Target, a RusA family crossover junction endodeoxyribonuclease from Actinomycetes: MTSLWVPGHPAPQGSKRHIGGGRMIESSKALKPWRSLVALRARAAGFNLAPGPVAVSTEFVLRRPASAPKTSHVHAIRRPDVDKLVRAILDALTGIAYVDDSQVTHLYAGKRLAVSGEPSGALITVRSLA

Starting nanobody: QVQLVESGGGLVQPGGSLRLSCAASGFTFSYALMNWYRQVPGQGLEWVTSIYSGGSTAYADSVKGRFTVSRDNPKSTVSLQMNSLKPEDTGVYYCMAQTPFPEDHTHWGQGTQVTVSS

Predicted complex (target, then binder):
């Protein structure tokens, strides 16, 4: 079981927009830099390709909007959607923690707002189930 | 079943030191993101420091150089050494664990009072 903290601003994957001519592009311009950072940190952390089923846990700490109250227990109930944040992580780990994300049989995820001053990022954990 | 128990708070004069401790149980400690937050009187909750599962640390600007966070994975404890304390450091200090895998992804201690006053 290997756990990794990736500092940065988690970006969603799968948000598309039309640009004319029947074409669609990924709405988040931050996606590729974020996925590259996740992959780089995962290689450095020594994730191994799992031969069989894995469980993946992704815990996101998102930047606190300036309008959010400073009280505890402010939930992250706005975009980005947690499933789109997860999609970016699962694709970034392909070829590093597993050959194909179809090997992911158990998926756990959460998102929260950073407390005032707290760095944003993602806590990523992979556990072999074999 | 997750339990976080803070200790080491108290009353101290400006310029003094305290060492806070947080004893953890009910989860795999070495994989958790461990955090210290403080509730400052008249202000909101603010982040103080984090220590990540790989052992790297981050500090709020207001405490850099004065506070040192450490973790002891075999003993399932995180500690906060607070030096050169100022009246602005007064507040309730909370230990928080963000754990991988299910149920509550965050767990909070009950807090320990730190008072810096003459």
């Amino acid at each position: 079981m290997t756990s990794l903290w990736v500092p940065g601003h988690p970006a969603p994957q799968g948000s598309k927009r039309h640009i004319g001519g029947g074409r669609m592009i990924e709405s988040s311009k931050a996606l590729k830099p974020w996925r590259s950072l996740v992959a780089l940190r995962a290689r450095a952390a020594g994730f191994n390709l799992a031969p069989g089923p894995v469980a993946v846990s992704t815990e996101f700490v998102l930047r606190r909007p300036a309008s959010a109250p400073k009280t505890s227990h402010v939930h992250a109930i706005r975009r980005p959607d947690v499933d789109k944040l997860v999609r970016a992580i699962l694709d970034a780990l392909t070829g590093i923690a597993y050959v194909d994300d179809s090997q992911v049989t158990h998926l756990y995820a959460g998102k929260r707002l950073a407390v005032s001053g707290e760095p944003s990022g993602a806590l990523i954990t992979v556990r072999s189930l074999a | 079943q997750v339990q976080l128990v803070e200790s080491g708070g108290g009353l101290v004069q400006p310029g003094g030191s305290l060492r806070l401790s947080c004893a953890a149980s009910g989860f795999t400690f070495s994989y958790a993101l461990m955090n210290w937050y403080r509730q400052v009187p008249g202000q909101g909750l603010e982040w103080v420091t984090s220590i990540y599962s790989g052992g790297s640390t981050a500090y709020a600007d207001s405490v850099k150089g004065r506070f040192t966070v450490s973790r002891d994975n075999p003993k399932s404890t995180v500690s906060l050494q607070m030096n050169s304390l100022k009246p602005e450091d007064t507040g309730v200090y909370y230990c928080m664990a963000q754990t991988p895998f299910p149920e509550d992804h965050t767990h909070w201690g009950q807090g320990t009072q730190v008072t810096v006053s003459s």

The site was a face of the target's β-sheet, including W5, S57, E59, Y108, R112 and T125, together with its M1 and its loop from V115 to P119. The binder's CDR3 lay across the strands, CDR1 and CDR2 met the target's N-terminal end, and framework residues Y37, L45 and W47 held the loop. Numbering is sequential along each chain and follows no antibody scheme. Every structure and binding effect described here was computed, and none was measured.

Trial 1 applied Q98H/T99R/F101W to CDR3 of the starting sequence, the first working design. Q98 touched target E59 and hydrogen-bonded to target R112, while T99 grazed that glutamate. F101 nestled among target M1, A55, S57, Y108, T125 and R127, with a backbone hydrogen bond to the serine. The mutations weakened the predicted association and were dropped. Tryptophan covered much the same patch, but both hydrogen bonds disappeared, which may explain the loss.

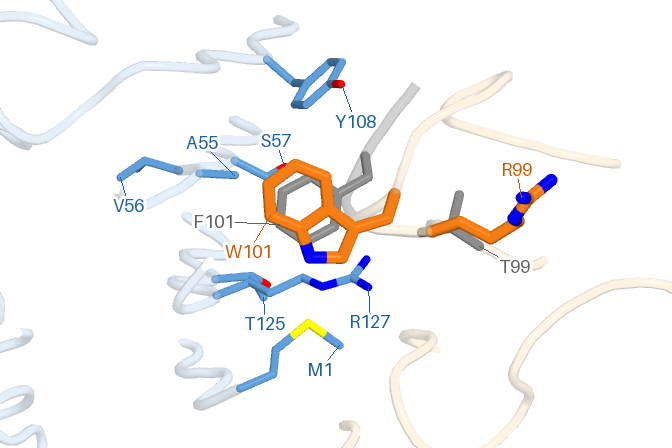
F101W and T99R with target S57, Y108 and T125, showing old side chains in gray, new ones in orange and target residues in blue. Here and below, any dashes link polar atoms that lie close in one sampled model; the text follows the consensus of the predictions, so the two can differ.

Trial 2, H105K, replaced a CDR3 histidine that lay against target E59 and hydrogen-bonded to it. The binder was predicted to be far less potent, and histidine stayed. No reliable pose emerged. Lysine looks like a natural partner for glutamate, but this spot may need a flat ring more than a positive charge.

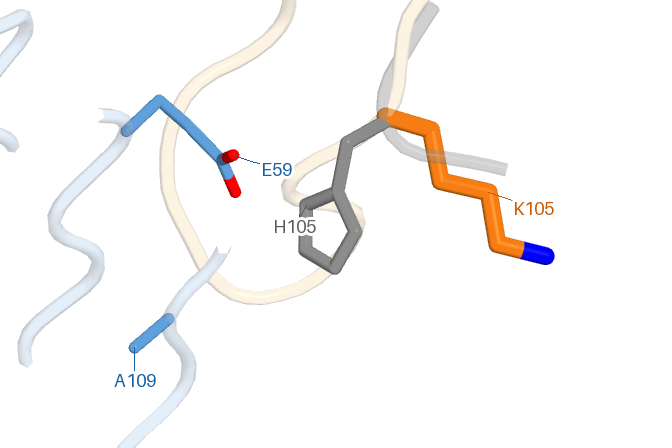
H105K overlaid on the earlier pose, with target E59 and A109.

Trial 3, P102E, changed a CDR3 proline resting on target Y108. It produced a large gain in computed binding and entered the working design. The glutamate only brushed that tyrosine, but binder F101 now reached target V56, and binder H105 reached target A109. Removing proline's backbone constraint probably let the neighbors settle onto the sheet.

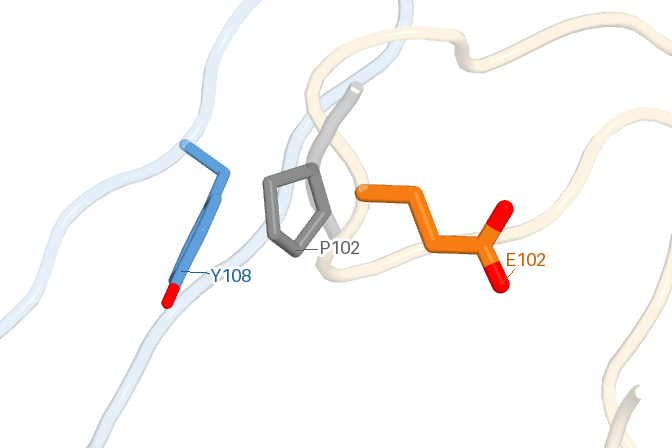
P102E beside target Y108.

Trial 4 was Y52M/M96E/P100N. In CDR2, Y52 lay on target W5, while in CDR3, M96 skimmed target R112 and P100 sat on target T125. The modelled association weakened sharply, so the set was discarded. Without a dependable pose, the damage could not be traced to any one mutation.

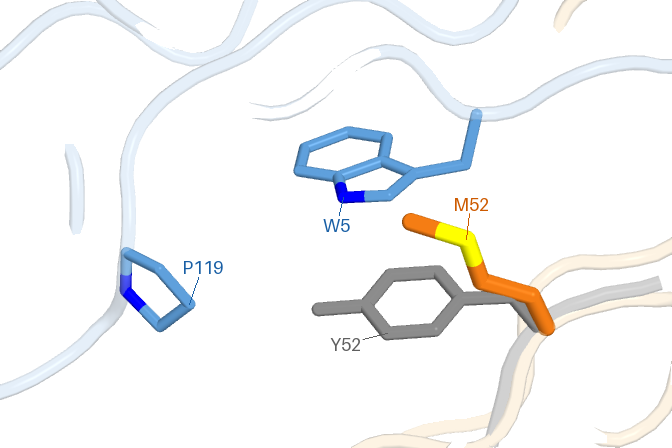
Y52M overlaid on the earlier pose, with target W5 and P119.

Trial 5 combined T28A/L33P/H105F. In CDR1, T28 had no steady contact and L33 touched target W5 and L123. H105 lay over target E59, Y108 and A109, hydrogen-bonding to the glutamate. Predicted potency rose, and all three mutations were carried forward. P33 kept only target L123, and binder Y37 and Q98 lost hydrogen bonds to target R112. F105 gave up the histidine's hydrogen bond but extended its footprint to target G110. Phenylalanine may suit the flat surface left by small alanine and glycine residues, although its contribution was not isolated.

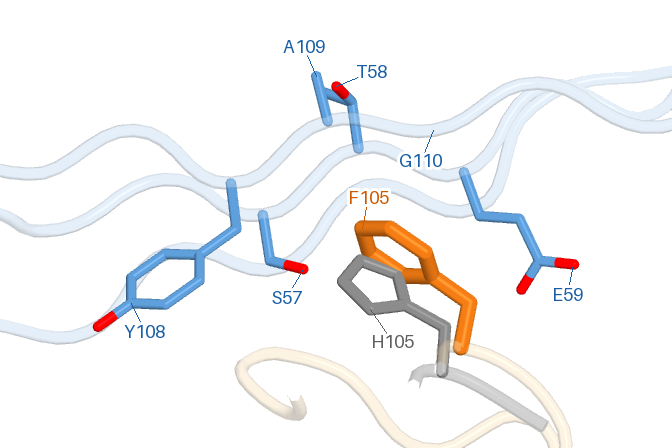
H105F with target E59, Y108, A109 and G110.

Trial 6 introduced Y52L/M96W/F101L. Y52 rested on and hydrogen-bonded to target W5, M96 grazed target R112, and F101 filled the patch around target S57 and T125. The set produced a large predicted loss in binding and was rejected. The binder could not be placed reliably. Losing two aromatic rings was a plausible cause, as was crowding by the new tryptophan.

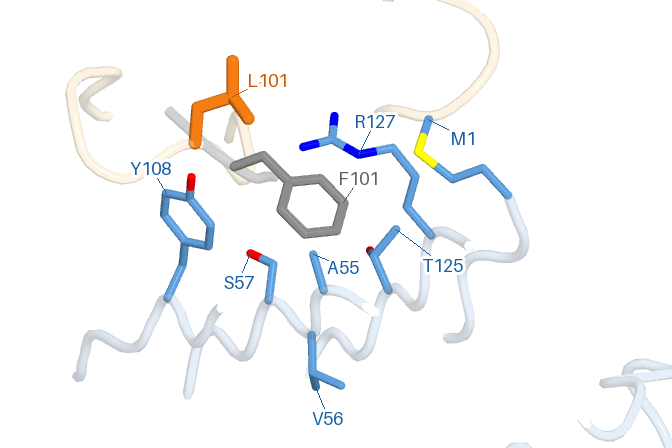
F101L overlaid on the earlier pose, with target S57, Y108 and T125.

Trial 7, G54D/T99V/D104E, altered one CDR2 and two CDR3 residues, none in steady contact with the target. The mutations strengthened the predicted association and joined the working design. The new residues made no steady contacts either, so the interface offered no explanation.

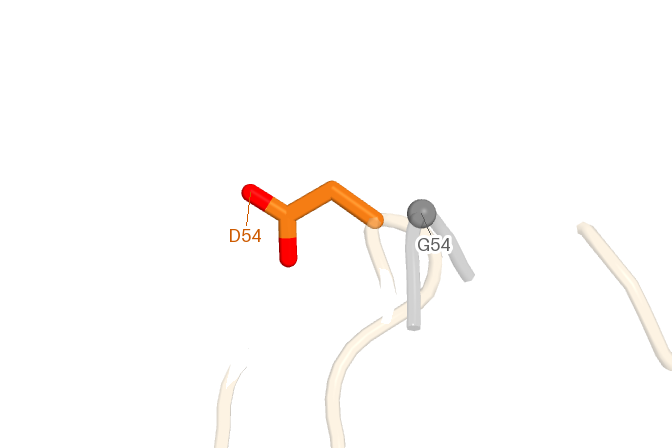
G54D, with no target residue near enough to draw.

Trial 8, Y31R, replaced a CDR1 tyrosine that touched target M1 and S3, with a backbone hydrogen bond to the latter. The binder was expected to be about equally potent, and tyrosine was retained. Arginine lay against target M1 and hydrogen-bonded to its backbone, perhaps offsetting the lost contacts with target S3 and between binder F101 and target V126.

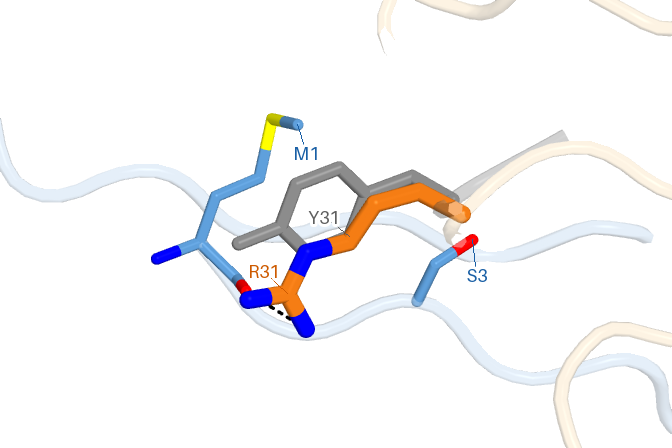
Y31R with target M1 and S3.

Trial 9 was Y31L/Q98D/F101W. Y31 held target M1 and S3, Q98 hydrogen-bonded to target E59, and F101 occupied its broad patch. Computed binding fell, and the set was dropped. L31 preserved the tyrosine's contacts. D98 formed a salt bridge with target R112 but also put a negative charge beside target E59, and W101 kept only target T125. Charge repulsion and a poorly seated tryptophan could both have contributed.

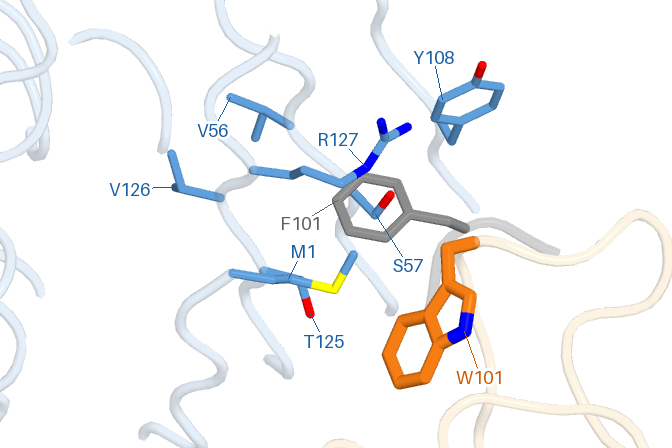
F101W with target S57, Y108, T125 and R127.

Trial 10, Y31L/F101P/F105V, replaced the aromatic residues lying on target M1 and S3, around target S57, and over target Y108 to G110, respectively. The predicted association became far weaker, and the working design stood. There was no trustworthy pose to inspect, but proline and valine probably could not cover the sheet as the two phenylalanines had.

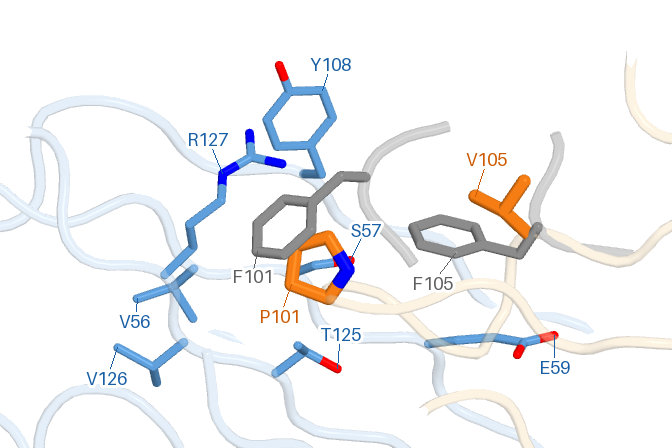
F101P and F105V overlaid on the earlier pose, with target S57, E59, Y108 and T125.

Trial 11, A32S/A58V/E103R, changed one residue in each CDR, all without steady target contacts. Predicted potency stayed about the same, and none was kept. V58 just reached target P119, and binder F101 lost target V126. S32 and R103 stayed off the interface, which may be why even a charge reversal was tolerated.

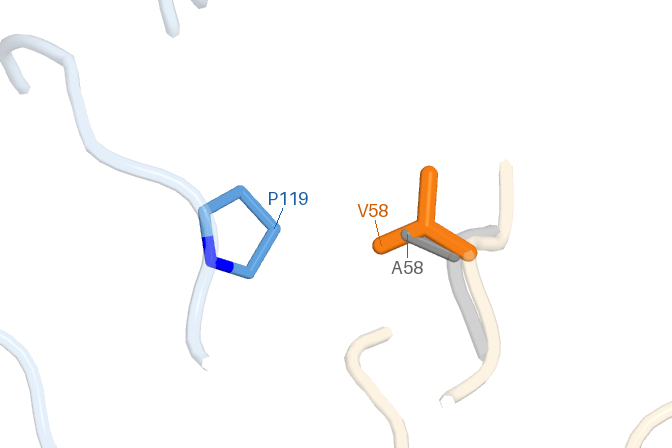
A58V with target P119.

Trial 12, E102Q, neutralized the CDR3 glutamate that brushed target Y108. It produced essentially no change in modelled binding, so glutamate remained. Glutamine made the same glancing contact, suggesting that the earlier gain at this position came from removing proline and owed little to charge.

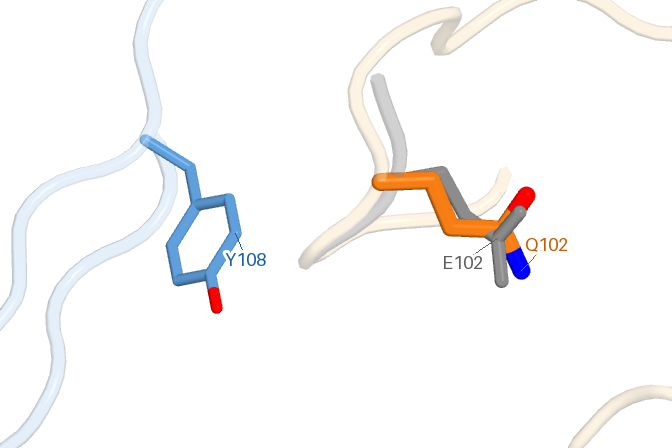
E102Q beside target Y108.

Trial 13, S53T, enlarged a CDR2 serine in faint contact with target S3. It did not appreciably alter the predicted association and was not adopted. Threonine remained just as peripheral. Binder F101 again lost target V126, a contact that seemed to matter little.

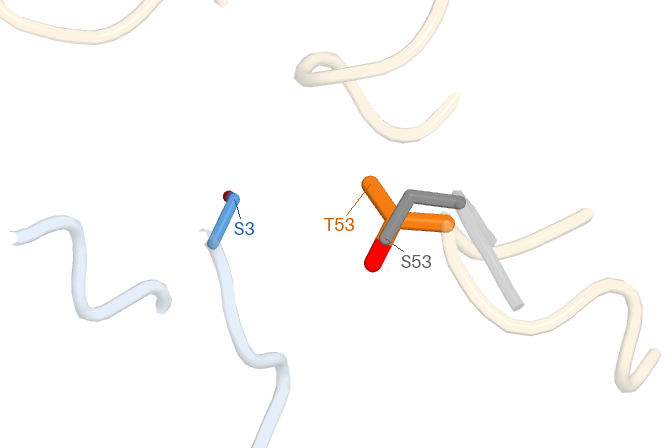
S53T with target S3.

Trial 14 tested A58V alone, at a CDR2 position with no steady contact. The binder was predicted to be about as potent as before, and alanine stayed. Valine skimmed target P119, apparently too lightly to help.

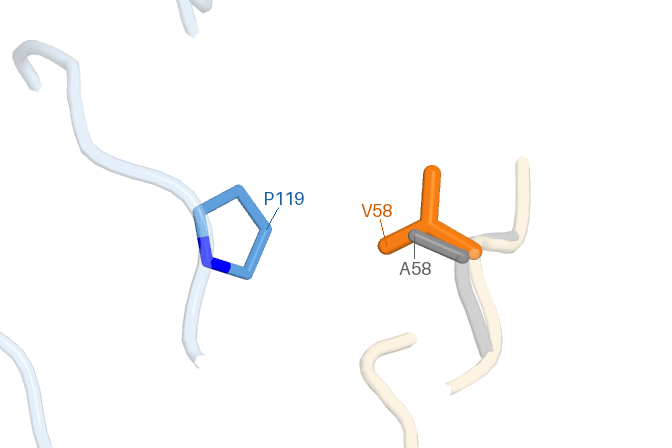
A58V beside target P119.

Trial 15, Y52N, replaced the CDR2 ring lying on target W5. Computed binding showed no clear net change, and tyrosine was kept. Asparagine still rested against the tryptophan, so an aromatic side chain appeared unnecessary here. This cast more suspicion on the other mutations in trials 4 and 6, though it did not clear methionine or leucine at this position.

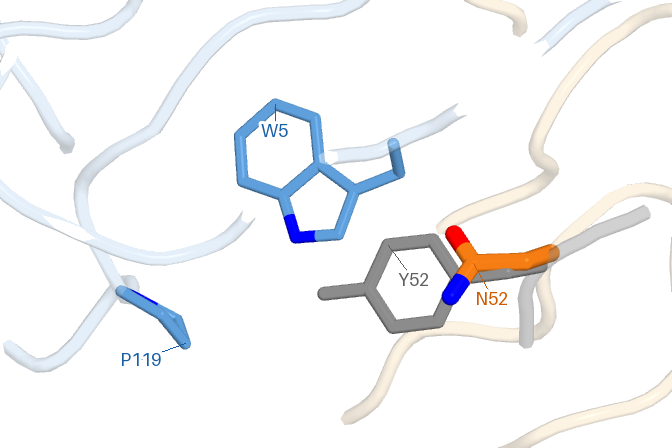
Y52N with target W5 and P119.

Trial 16 combined P33G/S53G/F101Y. P33 sat on target L123, S53 grazed target S3, and F101 filled its usual patch. The mutations weakened the modelled association and were discarded. Y101 kept most of the phenylalanine's contacts and added hydrogen bonds to the target backbone from T125 to R127, but G33 hardly reached target L123 and G53 had no steady contact. The glycines may have cost packing and loop rigidity, or burying the hydroxyl may have cost more than its bonds returned.

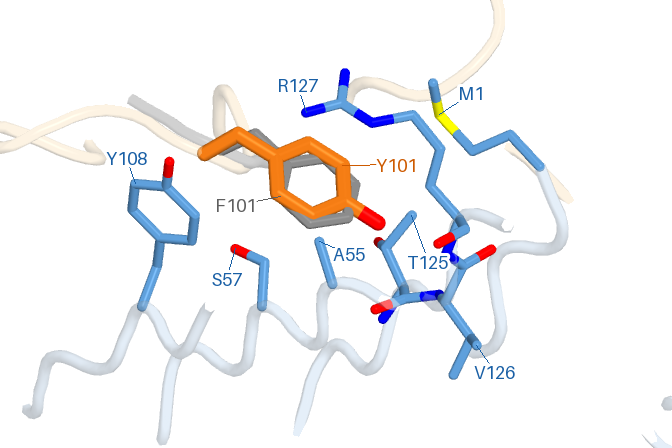
F101Y with target S57, T125, V126 and R127.

Trial 17, T106R, changed a CDR3 threonine resting on target R112. Expected potency was about equal, and threonine remained. Arginine kept that contact while bringing like charges close, and binder F105 lost target G110. The long side chain may have been flexible enough to limit the repulsion.

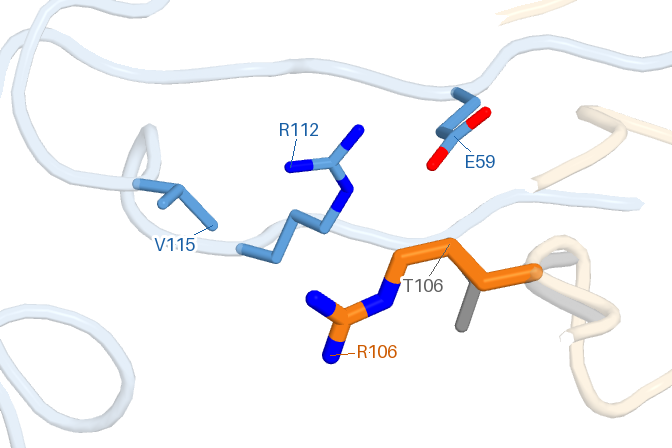
T106R with target E59, R112 and V115.

The best design overall was the one reached in trial 7, carrying T28A/L33P/G54D/T99V/P102E/D104E/H105F. It was predicted to bind far better than the start, with a confidently modelled interface.

Final sequence: QVQLVESGGGLVQPGGSLRLSCAASGFAFSYAPMNWYRQVPGQGLEWVTSIYSDGSTAYADSVKGRFTVSRDNPKSTVSLQMNSLKPEDTGVYYCMAQVPFEEEFTHWGQGTQVTVSS

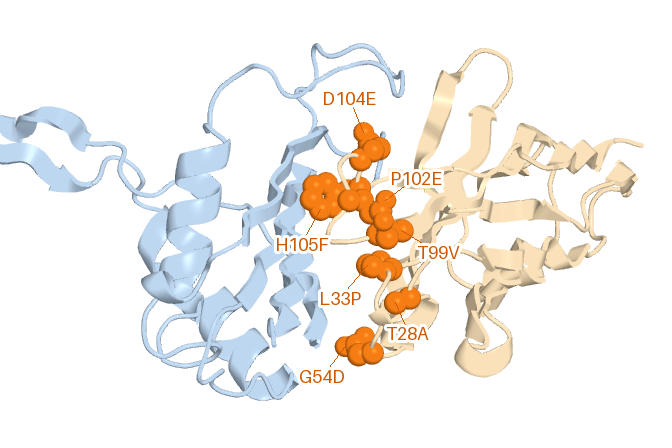
The final complex, with the target in pale blue, the binder in pale orange and side chains that differ from the start as orange spheres.

Against this target, the predictions favored two CDR3 phenylalanines lying on the sheet: F101 in the patch around target S57, Y108 and T125, and F105 over target E59 and Y108 to G110. Around them, a neutral Q98 hydrogen-bonded to target E59, P100 sat on target T125, and T106 met target R112. Binder Y31, P33 and Y52 covered target M1, S3, L123 and W5, with either tyrosine tolerating a polar replacement. Framework Y37, L45 and W47 held the target's V115 to P119 loop but were never varied.

The clearest single-mutation preferences were for glutamate or glutamine over proline at binder position 102, and against lysine at 105. The predictions also disfavored every set that replaced binder F101, Q98 or M96, including one that put an acid beside target E59, although those mutations were never tested alone. Small additions at the rim made little predicted difference.